A phenylalanine near the end of a helix marked the binding site, forming a hydrophobic patch with a methionine and a valine beside a run of glutamates and arginines. It belonged to the target, a KfrA N-terminal DNA-binding domain-containing protein from Burkholderiaceae. All structures and binding effects described here were predicted by computation, and none was measured in a laboratory.

Target sequence: MSAANTDTLARMRSALDQHTGGSLPAAELVKSWREAASALTLPPVFGQAMEELLRRLEMSAVFAQDSCSFSSTAVTDQLKRWLDKAATV

Starting nanobody: QVQLQESGGGLVQPGGSLRLSCAASGFTSSNSVLSWVRQAPGEGREWVSGIFESSGSTDYADSVKGRFTIARDNVKNTLYLLMDSLKSDDTAVYYCAKLTYVRRGGYVTIYISWGQGTQVTVSS

Structure prediction before any mutation:
């Protein structure tokens, strides 16, 4: 468990809150999280799970550009749960 | 270039089942997601389900969870959608789609290849 992770996870949570509140586009959230993840010290399974979730968010944004509906609420809930789990490590 | 051909659509009664197939040449990249997307009459397109080539991980729209199953056969290069407990709301043209992620530094471009569609009609 690492105090260094605490500041990074807090920034990631703030970005997610901005996205769910409508002030941060999905592409910017994804970029922010990928950049922040390089500073995290976590078991590799966390990075793998995060990347799958981020790719799902990218997929939803691309389908939205093609006028294809996609429920992104489940993805953002899973990102919140990922943060919660990462904070306990 | 990926070519996608769907089949298996048809007319079915409510509560019935269908299996859709998508034959694809070029299921070769771990950087792709295979998806089913549907378009009901007079409506926009709705993403239905996807499977990540890298992990085999699957995801579903809430409207189909528990009723539809996405599966891949790597030997046959075929994507399937097993549809159970069909409802009239499932009536649509179903498209197979392949999303290819191309990364350059911190930048990602996503390309979509679409099939031609197969009609599913659920009618009592």
């Amino acid at each position: 468990m690492s105090a260094a992770n605490t500041d990074t996870l807090a920034r990631m949570r703030s970005a997610l809150d901005q996205h769910t509140g409508g002030s941060l586009p999905a592409a910017e959230l994804v970029k922010s999280w990928r950049e922040a993840a390089s500073a995290l010290t976590l078991p590799p399974v966390f990075g793998q799970a995060m990347e799958e979730l981020l790719r799902r968010l990218e997929m939803s944004a691309v389908f939205a550009q093609d006028s294809c509906s996609f429920s992104s609420t489940a993805v953002t809930d899973q990102l919140k749960r990922w943060l919660d789990k990462a904070a306990t490590v | 270039q990926v070519q996608l051909q769907e089949s298996g659509g048809g007319l079915v009664q409510p509560g019935g089942s269908l299996r859709l197939s998508c034959a694809a040449s070029g299921f070769t990249s771990s950087n792709s997601v295979l998806s089913w997307v549907r378009q009901a009459p007079g409506e926009g397109r709705e993403w239905v389900s996807g499977i990540f080539e890298s992990s085999g991980s699957t995801d579903y729209a809430d409207s189909v969870k528990g009723r539809f199953t996405i599966a891949r056969d790597n030997v046959k290069n075929t994507l399937y959608l097993l549809m159970d407990s069909l409802k009239s709301d499932d009536t649509a043209v179903y498209y197979c789609a392949k999303l290819t992620y191309v990364r350059r530094g911190g930048y990602v471009t996503i390309y979509i290849s679409w099939g031609q569609g197969t009609q599913v009609t659920v009618s009592s």

Residues were numbered sequentially along each chain, without an antibody scheme. The nanobody's framework residues Val37, Trp47 and Trp114 met target Phe63, CDR3 lay along the helix, and CDR2 faced target Glu52, Arg55 and Arg56. Each trial edited the best design so far, termed the parent.

## Trial 1: L99F/R103P

In CDR3, Leu99 had packed against target Met59 and Phe63, while Arg103 had formed a salt bridge with target Glu51, close to the like charge of Arg34. The predicted interface of L99F/R103P was worse than the parent's. No reliable pose emerged, but proline may have distorted the loop as well as removing the salt bridge. The starting design was kept.

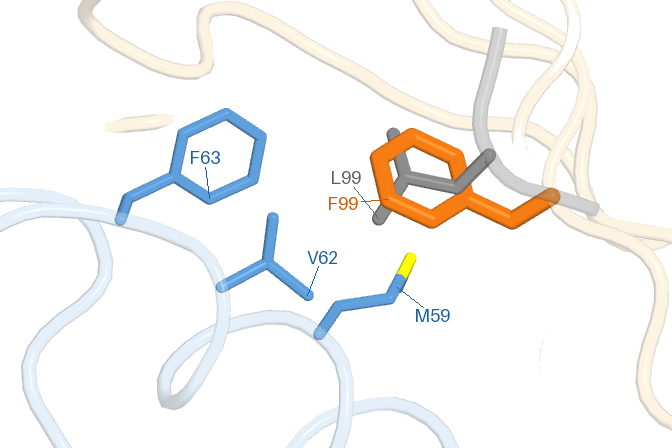
L99F is shown with the old side chain gray, the new one orange, and target Met59, Val62 and Phe63 blue. In every panel, a dashed line is a polar contact in that particular model; the discussion ignores those that don't recur across predictions.

## Trial 2: F52H/S57K/Y101W

In CDR2, Phe52 had touched target Arg55 and Arg56, and Ser57 had hydrogen-bonded to target Glu52. CDR3's Tyr101 had lain against target Arg55 and Glu58, bonding to the arginine's backbone. Per the model, F52H/S57K/Y101W probably impaired recognition severely, and it was dropped. The variant could not be placed reliably, leaving the cause unresolved.

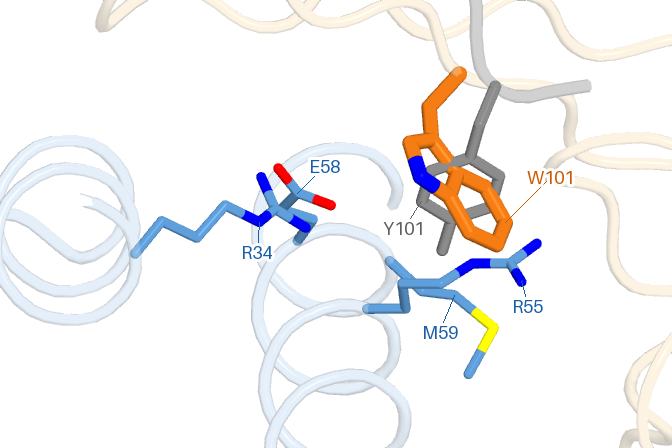
Y101W is shown with target Arg34, Arg55, Glu58 and Met59.

## Trial 3: L99F/Y101W

L99F/Y101W enlarged binder Leu99, over target Met59 and Phe63, and binder Tyr101, over target Arg55 and Glu58. The pair gave a better predicted binder and became the parent.

In a shifted pose, Phe99 kept leucine's partners. Trp101 lost the backbone bond but added packing with target Met59 and a hydrogen bond to Glu58. Binder Val33 also reached target Met59, while the framework lost backbone bonds to target Ser69. The larger rings plausibly covered the hydrophobic patch more fully, although neither edit was tested alone.

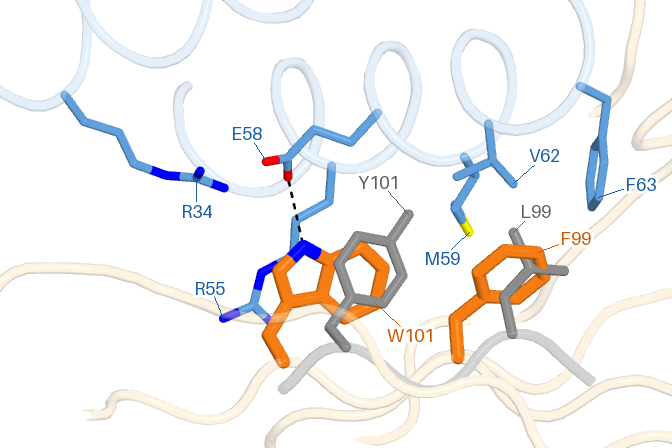
Y101W and L99F are shown with target Arg55, Glu58, Met59 and Phe63.

## Trial 4: S55T/F99L/W101F

These edits replaced CDR2's Ser55, bonded to target Glu52, and shrank both CDR3 aromatics over target Met59. The modelled interface was worse than that of the parent, which stayed. Thr55 kept its bond and Leu99 its packing partners, but Phe101, lacking an indole NH, could not hydrogen-bond to target Glu58. That loss or the smaller side chains may have been responsible.

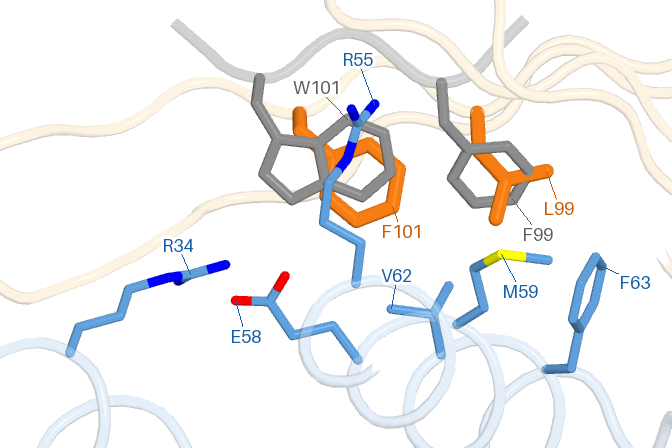
W101F and F99L are shown with target Arg55, Glu58, Met59 and Phe63.

## Trial 5: V33T/S55D/S57T

CDR1's Val33 had touched target Met59, and binder Ser55 and Ser57 had both bonded to target Glu52. The edits were predicted to impair recognition and were discarded. The nanobody adopted a different pose, with Thr33 grazing target Pro43, Pro44 and Val45, and Asp55 and Thr57 making no stable contact. Repulsion between the new aspartate and target Glu52 was one plausible cause.

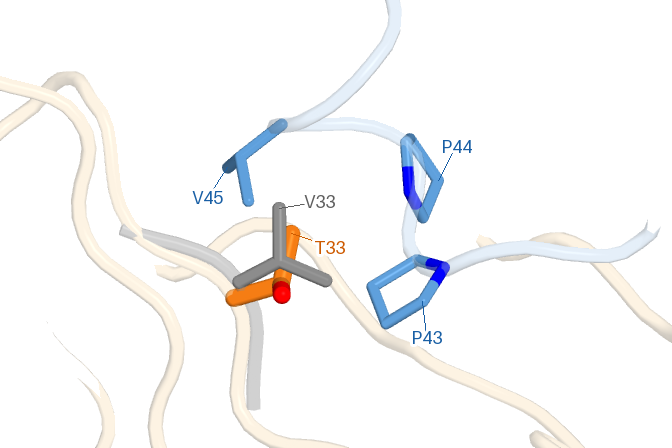
V33T is shown with target Pro43, Pro44 and Val45.

## Trial 6: F99L/V102I/I110S

Within CDR3, Phe99 had covered target Met59 and Phe63, Ile110 had touched target Glu58, and Val102 had lacked a steady partner. The variant was a worse binder in the model and was not retained. Leu99 and Ser110 reached target Val62 and Ile102 stayed free, but the shifted pose separated binder Trp101 from target Arg55. Reduced hydrophobic bulk may have seated the loop less well.

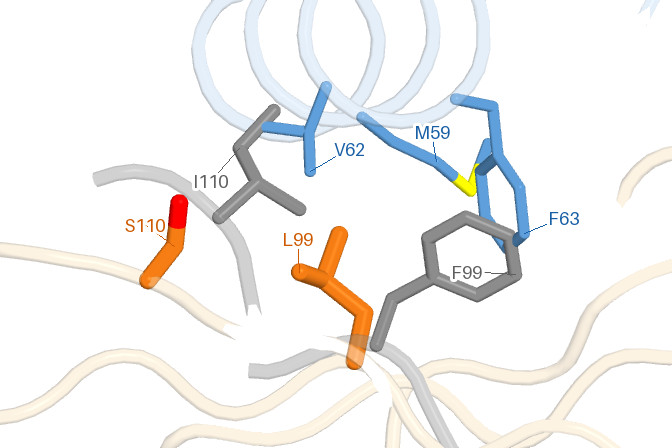
F99L and I110S are shown with target Met59, Val62 and Phe63.

## Trial 7: F52R/F99P

Binder Phe52 had rested on target Glu52 and Arg55, and binder Phe99 on the hydrophobic patch. The computed interface of F52R/F99P was far worse, and the parent stood. With no dependable pose, the reasons were conjectural: arginine may have been repelled by target Arg55, and proline both removed an aromatic ring and constrained the backbone.

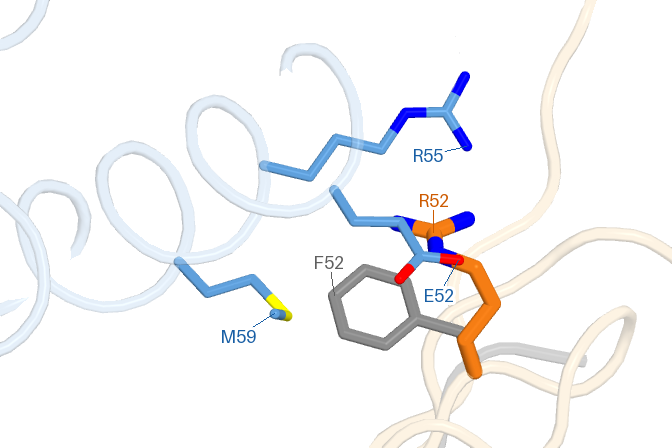
F52R is shown with target Glu52, Arg55 and Met59.

## Trial 8: F52K/D59Q/F99V

The same two phenylalanines were replaced along with CDR2's Asp59, the salt-bridge partner of target Arg56. According to the model, recognition probably suffered greatly, so the edits were rejected. No convincing complex formed. Adding positive charge and removing negative charge near the target's arginines could have hurt, as could valine's short reach.

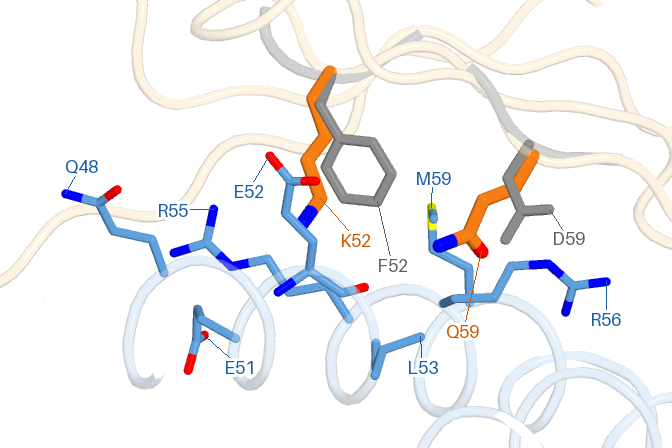
F52K and D59Q are shown with target Glu52, Arg55, Arg56 and Met59.

## Trial 9: F52H/F99W/W101D

This trial altered binder Phe52, beside target Glu52 and Arg55, and the two CDR3 rings that shared target Met59. The result was a far worse predicted binder, without a trustworthy pose, and the parent remained. Asp101 would have put a small acid beside target Glu58, and Trp99 may have been too bulky.

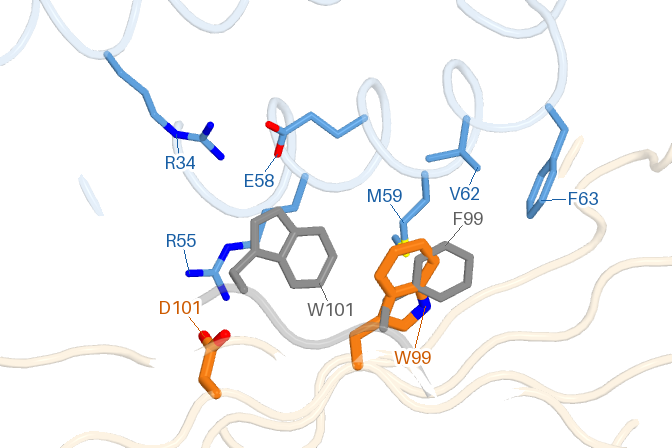
F99W and W101D are shown with target Arg55, Glu58, Met59 and Phe63.

## Trial 10: W101Y/V108I/Y111I

Binder Trp101, which had spanned target Arg55, Glu58 and Met59, reverted to tyrosine alongside edits at two CDR3 positions without steady contacts. The predicted interface fell far below that of the parent, which was kept, and no pose was credible. Because tyrosine had been accommodated in the starting design, contacts alone did not explain so large a drop.

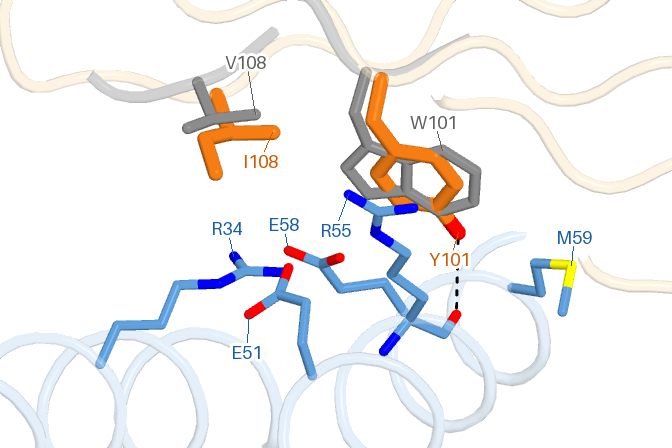
W101Y and V108I are shown with target Arg34, Arg55, Glu58 and Met59.

## Trial 11: D59T/I112T

Threonine replaced binder Asp59, paired with target Arg56, and CDR3's Ile112, which had only brushed target Val62. The model indicated sharply impaired recognition, and neither edit was kept. The binding mode was left uncertain. Losing the acid may have mattered, or Ile112 may have supported the loop's shape.

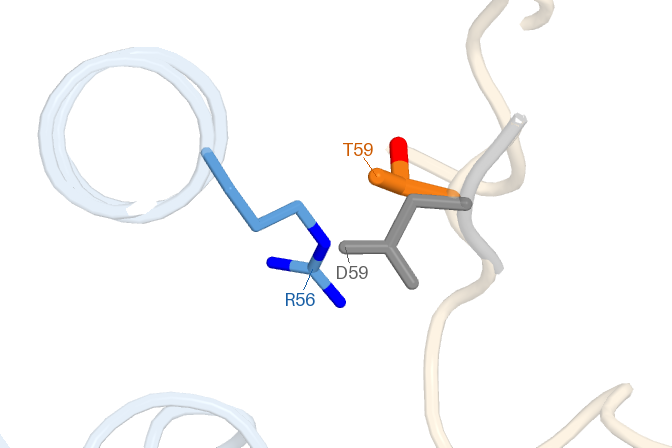
D59T is shown with target Arg56.

## Trial 12: F52H/S57K/Y107T

Binder Phe52 had packed against target Glu52 and Arg55, binder Ser57 had bonded to that glutamate, and CDR3's Tyr107 had made no lasting contact. F52H/S57K/Y107T was a better predicted binder and became the parent.

His52 stayed against target Glu52, Lys57 hydrogen-bonded to target Gln78, and Thr107 remained free. Binder Ser54, Asp62 and the Ser30 backbone gained bonds to target Glu52, Ser72 and Arg55, respectively. This wider polar network may have outweighed the loss of binder Asp59's salt bridge. Both CDR2 edits had appeared in trial 2, with Leu99 and Tyr107, so their effect probably depended on context.

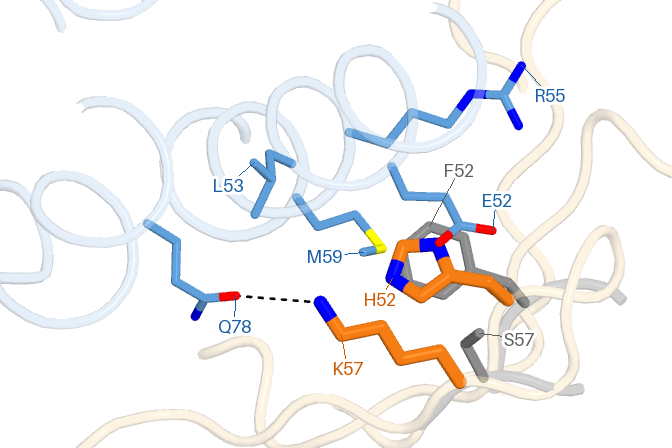
F52H and S57K are shown with target Glu52, Arg55 and Gln78.

## Trial 13: F99M/I112D

Binder Phe99 had lain on target Met59 and Phe63, while binder Ile112 had skimmed target Val62 and Phe63. The modelled interface of F99M/I112D was much worse, leaving the parent unchanged. No clear pose was found. A carboxylate at the edge of the hydrophobic patch was probably costly, and flexible methionine may have substituted poorly for a ring.

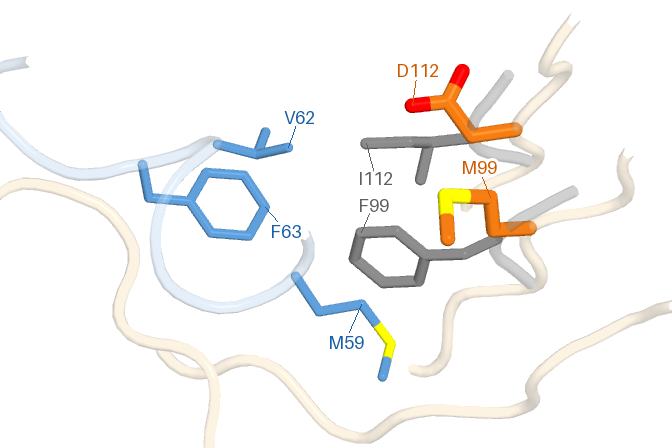
F99M and I112D are shown with target Met59, Val62 and Phe63.

## Trial 14: S55Y/K57N/W101H

Binder Ser55, Lys57 and Trp101 had hydrogen-bonded to target Glu52, Gln78 and Glu58, respectively. Their replacement was predicted to weaken recognition greatly and was not carried forward. Although no pose was secure and all three new side chains could form hydrogen bonds, their different sizes may have prevented the same pairings.

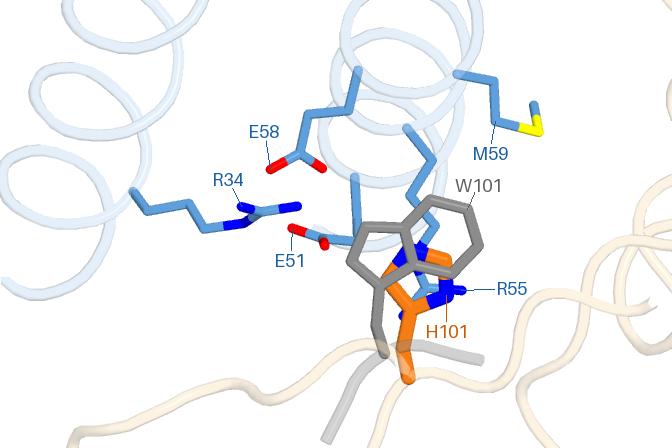
W101H is shown with target Arg55, Glu58 and Met59.

## Trial 15: F99W/R103Y/V108W

Large aromatics replaced binder Phe99, on the hydrophobic patch, and binder Arg103 and Val108, both next to target Arg34. The computed result was a far worse binder, which could not be positioned reliably and was set aside. Crowding may have outweighed any relief of the repulsion between the arginines.

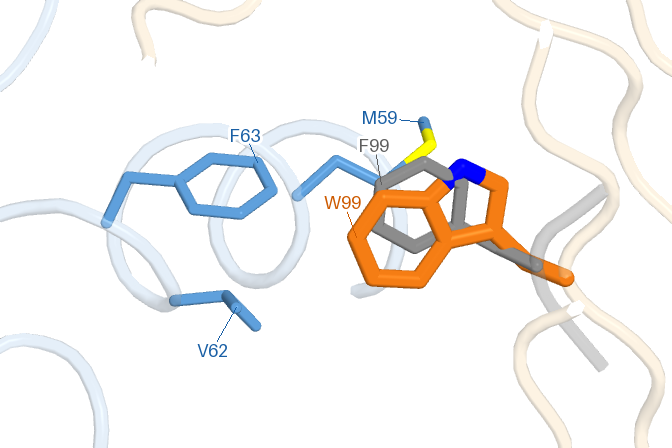
F99W is shown with target Met59, Val62 and Phe63.

## Trial 16: W101L/V108R

Binder Trp101 had covered target Arg55, Glu58 and Met59, and binder Val108 had touched target Arg34. The predicted interface of W101L/V108R was far poorer, with no settled pose, and the parent was retained. Leucine offered neither the indole's broad face nor its hydrogen bond, and the new arginine may have been repelled by target Arg34.

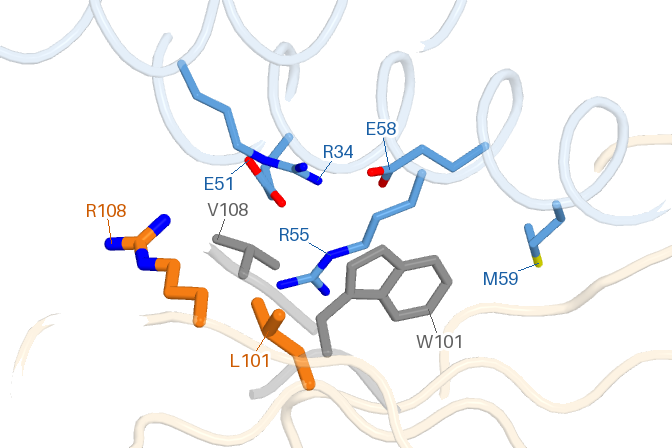
W101L and V108R are shown with target Arg34, Arg55, Glu58 and Met59.

## Trial 17: H52F/F99L/V108I

Binder His52, on target Glu52, and binder Phe99, on target Met59 and Phe63, reverted to their starting residues, while binder Val108 grew beside target Arg34. Per the model, recognition was probably much impaired, and the parent stayed.

Phe52 touched target Glu52, Arg55 and Arg56, and Leu99 and Ile108 kept their predecessors' partners. The shifted pose restored binder Asp59's salt bridge but broke contacts made by binder Ser30, Arg45 and Trp47. These changes did not readily explain the size of the decline.

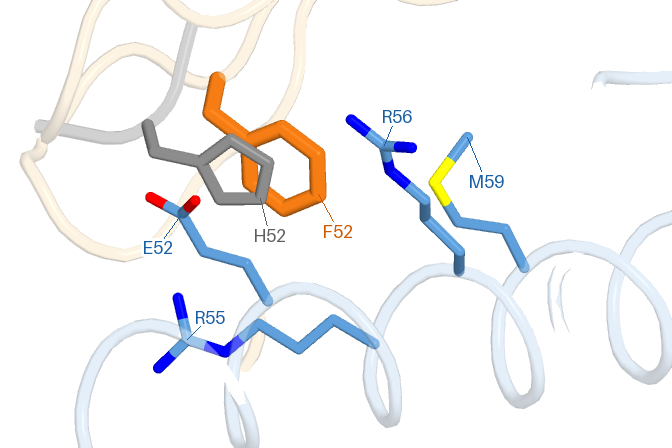
H52F is shown with target Glu52, Arg55, Arg56 and Met59.

## The resulting design

The best design came from trial 12 and carried F52H/S57K/L99F/Y101W/Y107T. It was predicted to be far better than the starting nanobody, although its interface was modelled with only moderate confidence.

Final sequence: QVQLQESGGGLVQPGGSLRLSCAASGFTSSNSVLSWVRQAPGEGREWVSGIHESSGKTDYADSVKGRFTIARDNVKNTLYLLMDSLKSDDTAVYYCAKFTWVRRGGTVTIYISWGQGTQVTVSS

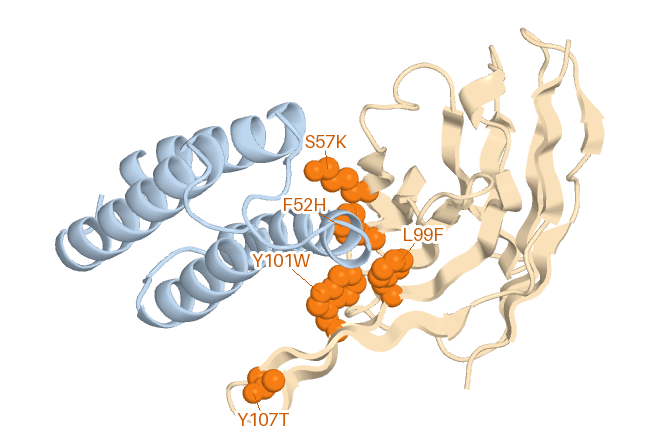
The final complex is shown with the target pale blue, the binder pale orange and the side chains that differ from the start as orange spheres.

The predictions favored aromatic cover for target Met59 and Phe63, supplied by binder Phe99 amid Val33, Val37, Trp47 and Trp114. Beside it they favored Trp101, whose indole combined broad packing with a hydrogen bond to target Glu58. Every variant that replaced Phe99 or Trp101 fared worse, though always with other edits present. At the polar end of the site, they favored His52 and small hydrogen-bond donors at binder positions 54 and 55 around target Glu52, with the long Lys57 reaching target Gln78. A salt bridge to target Arg56 appeared dispensable, although both variants lacking binder Asp59 fared badly.

The predictions disfavored variants with proline at binder positions 99 or 103, acids at 55, 101 or 112, positive charges at 52 or 108, or tryptophan at 99. Because edits always came in groups, these preferences remained inferences, but together they pointed to a closely fitted aromatic core with a hydrogen-bonding rim that added no like charges beside the target's own.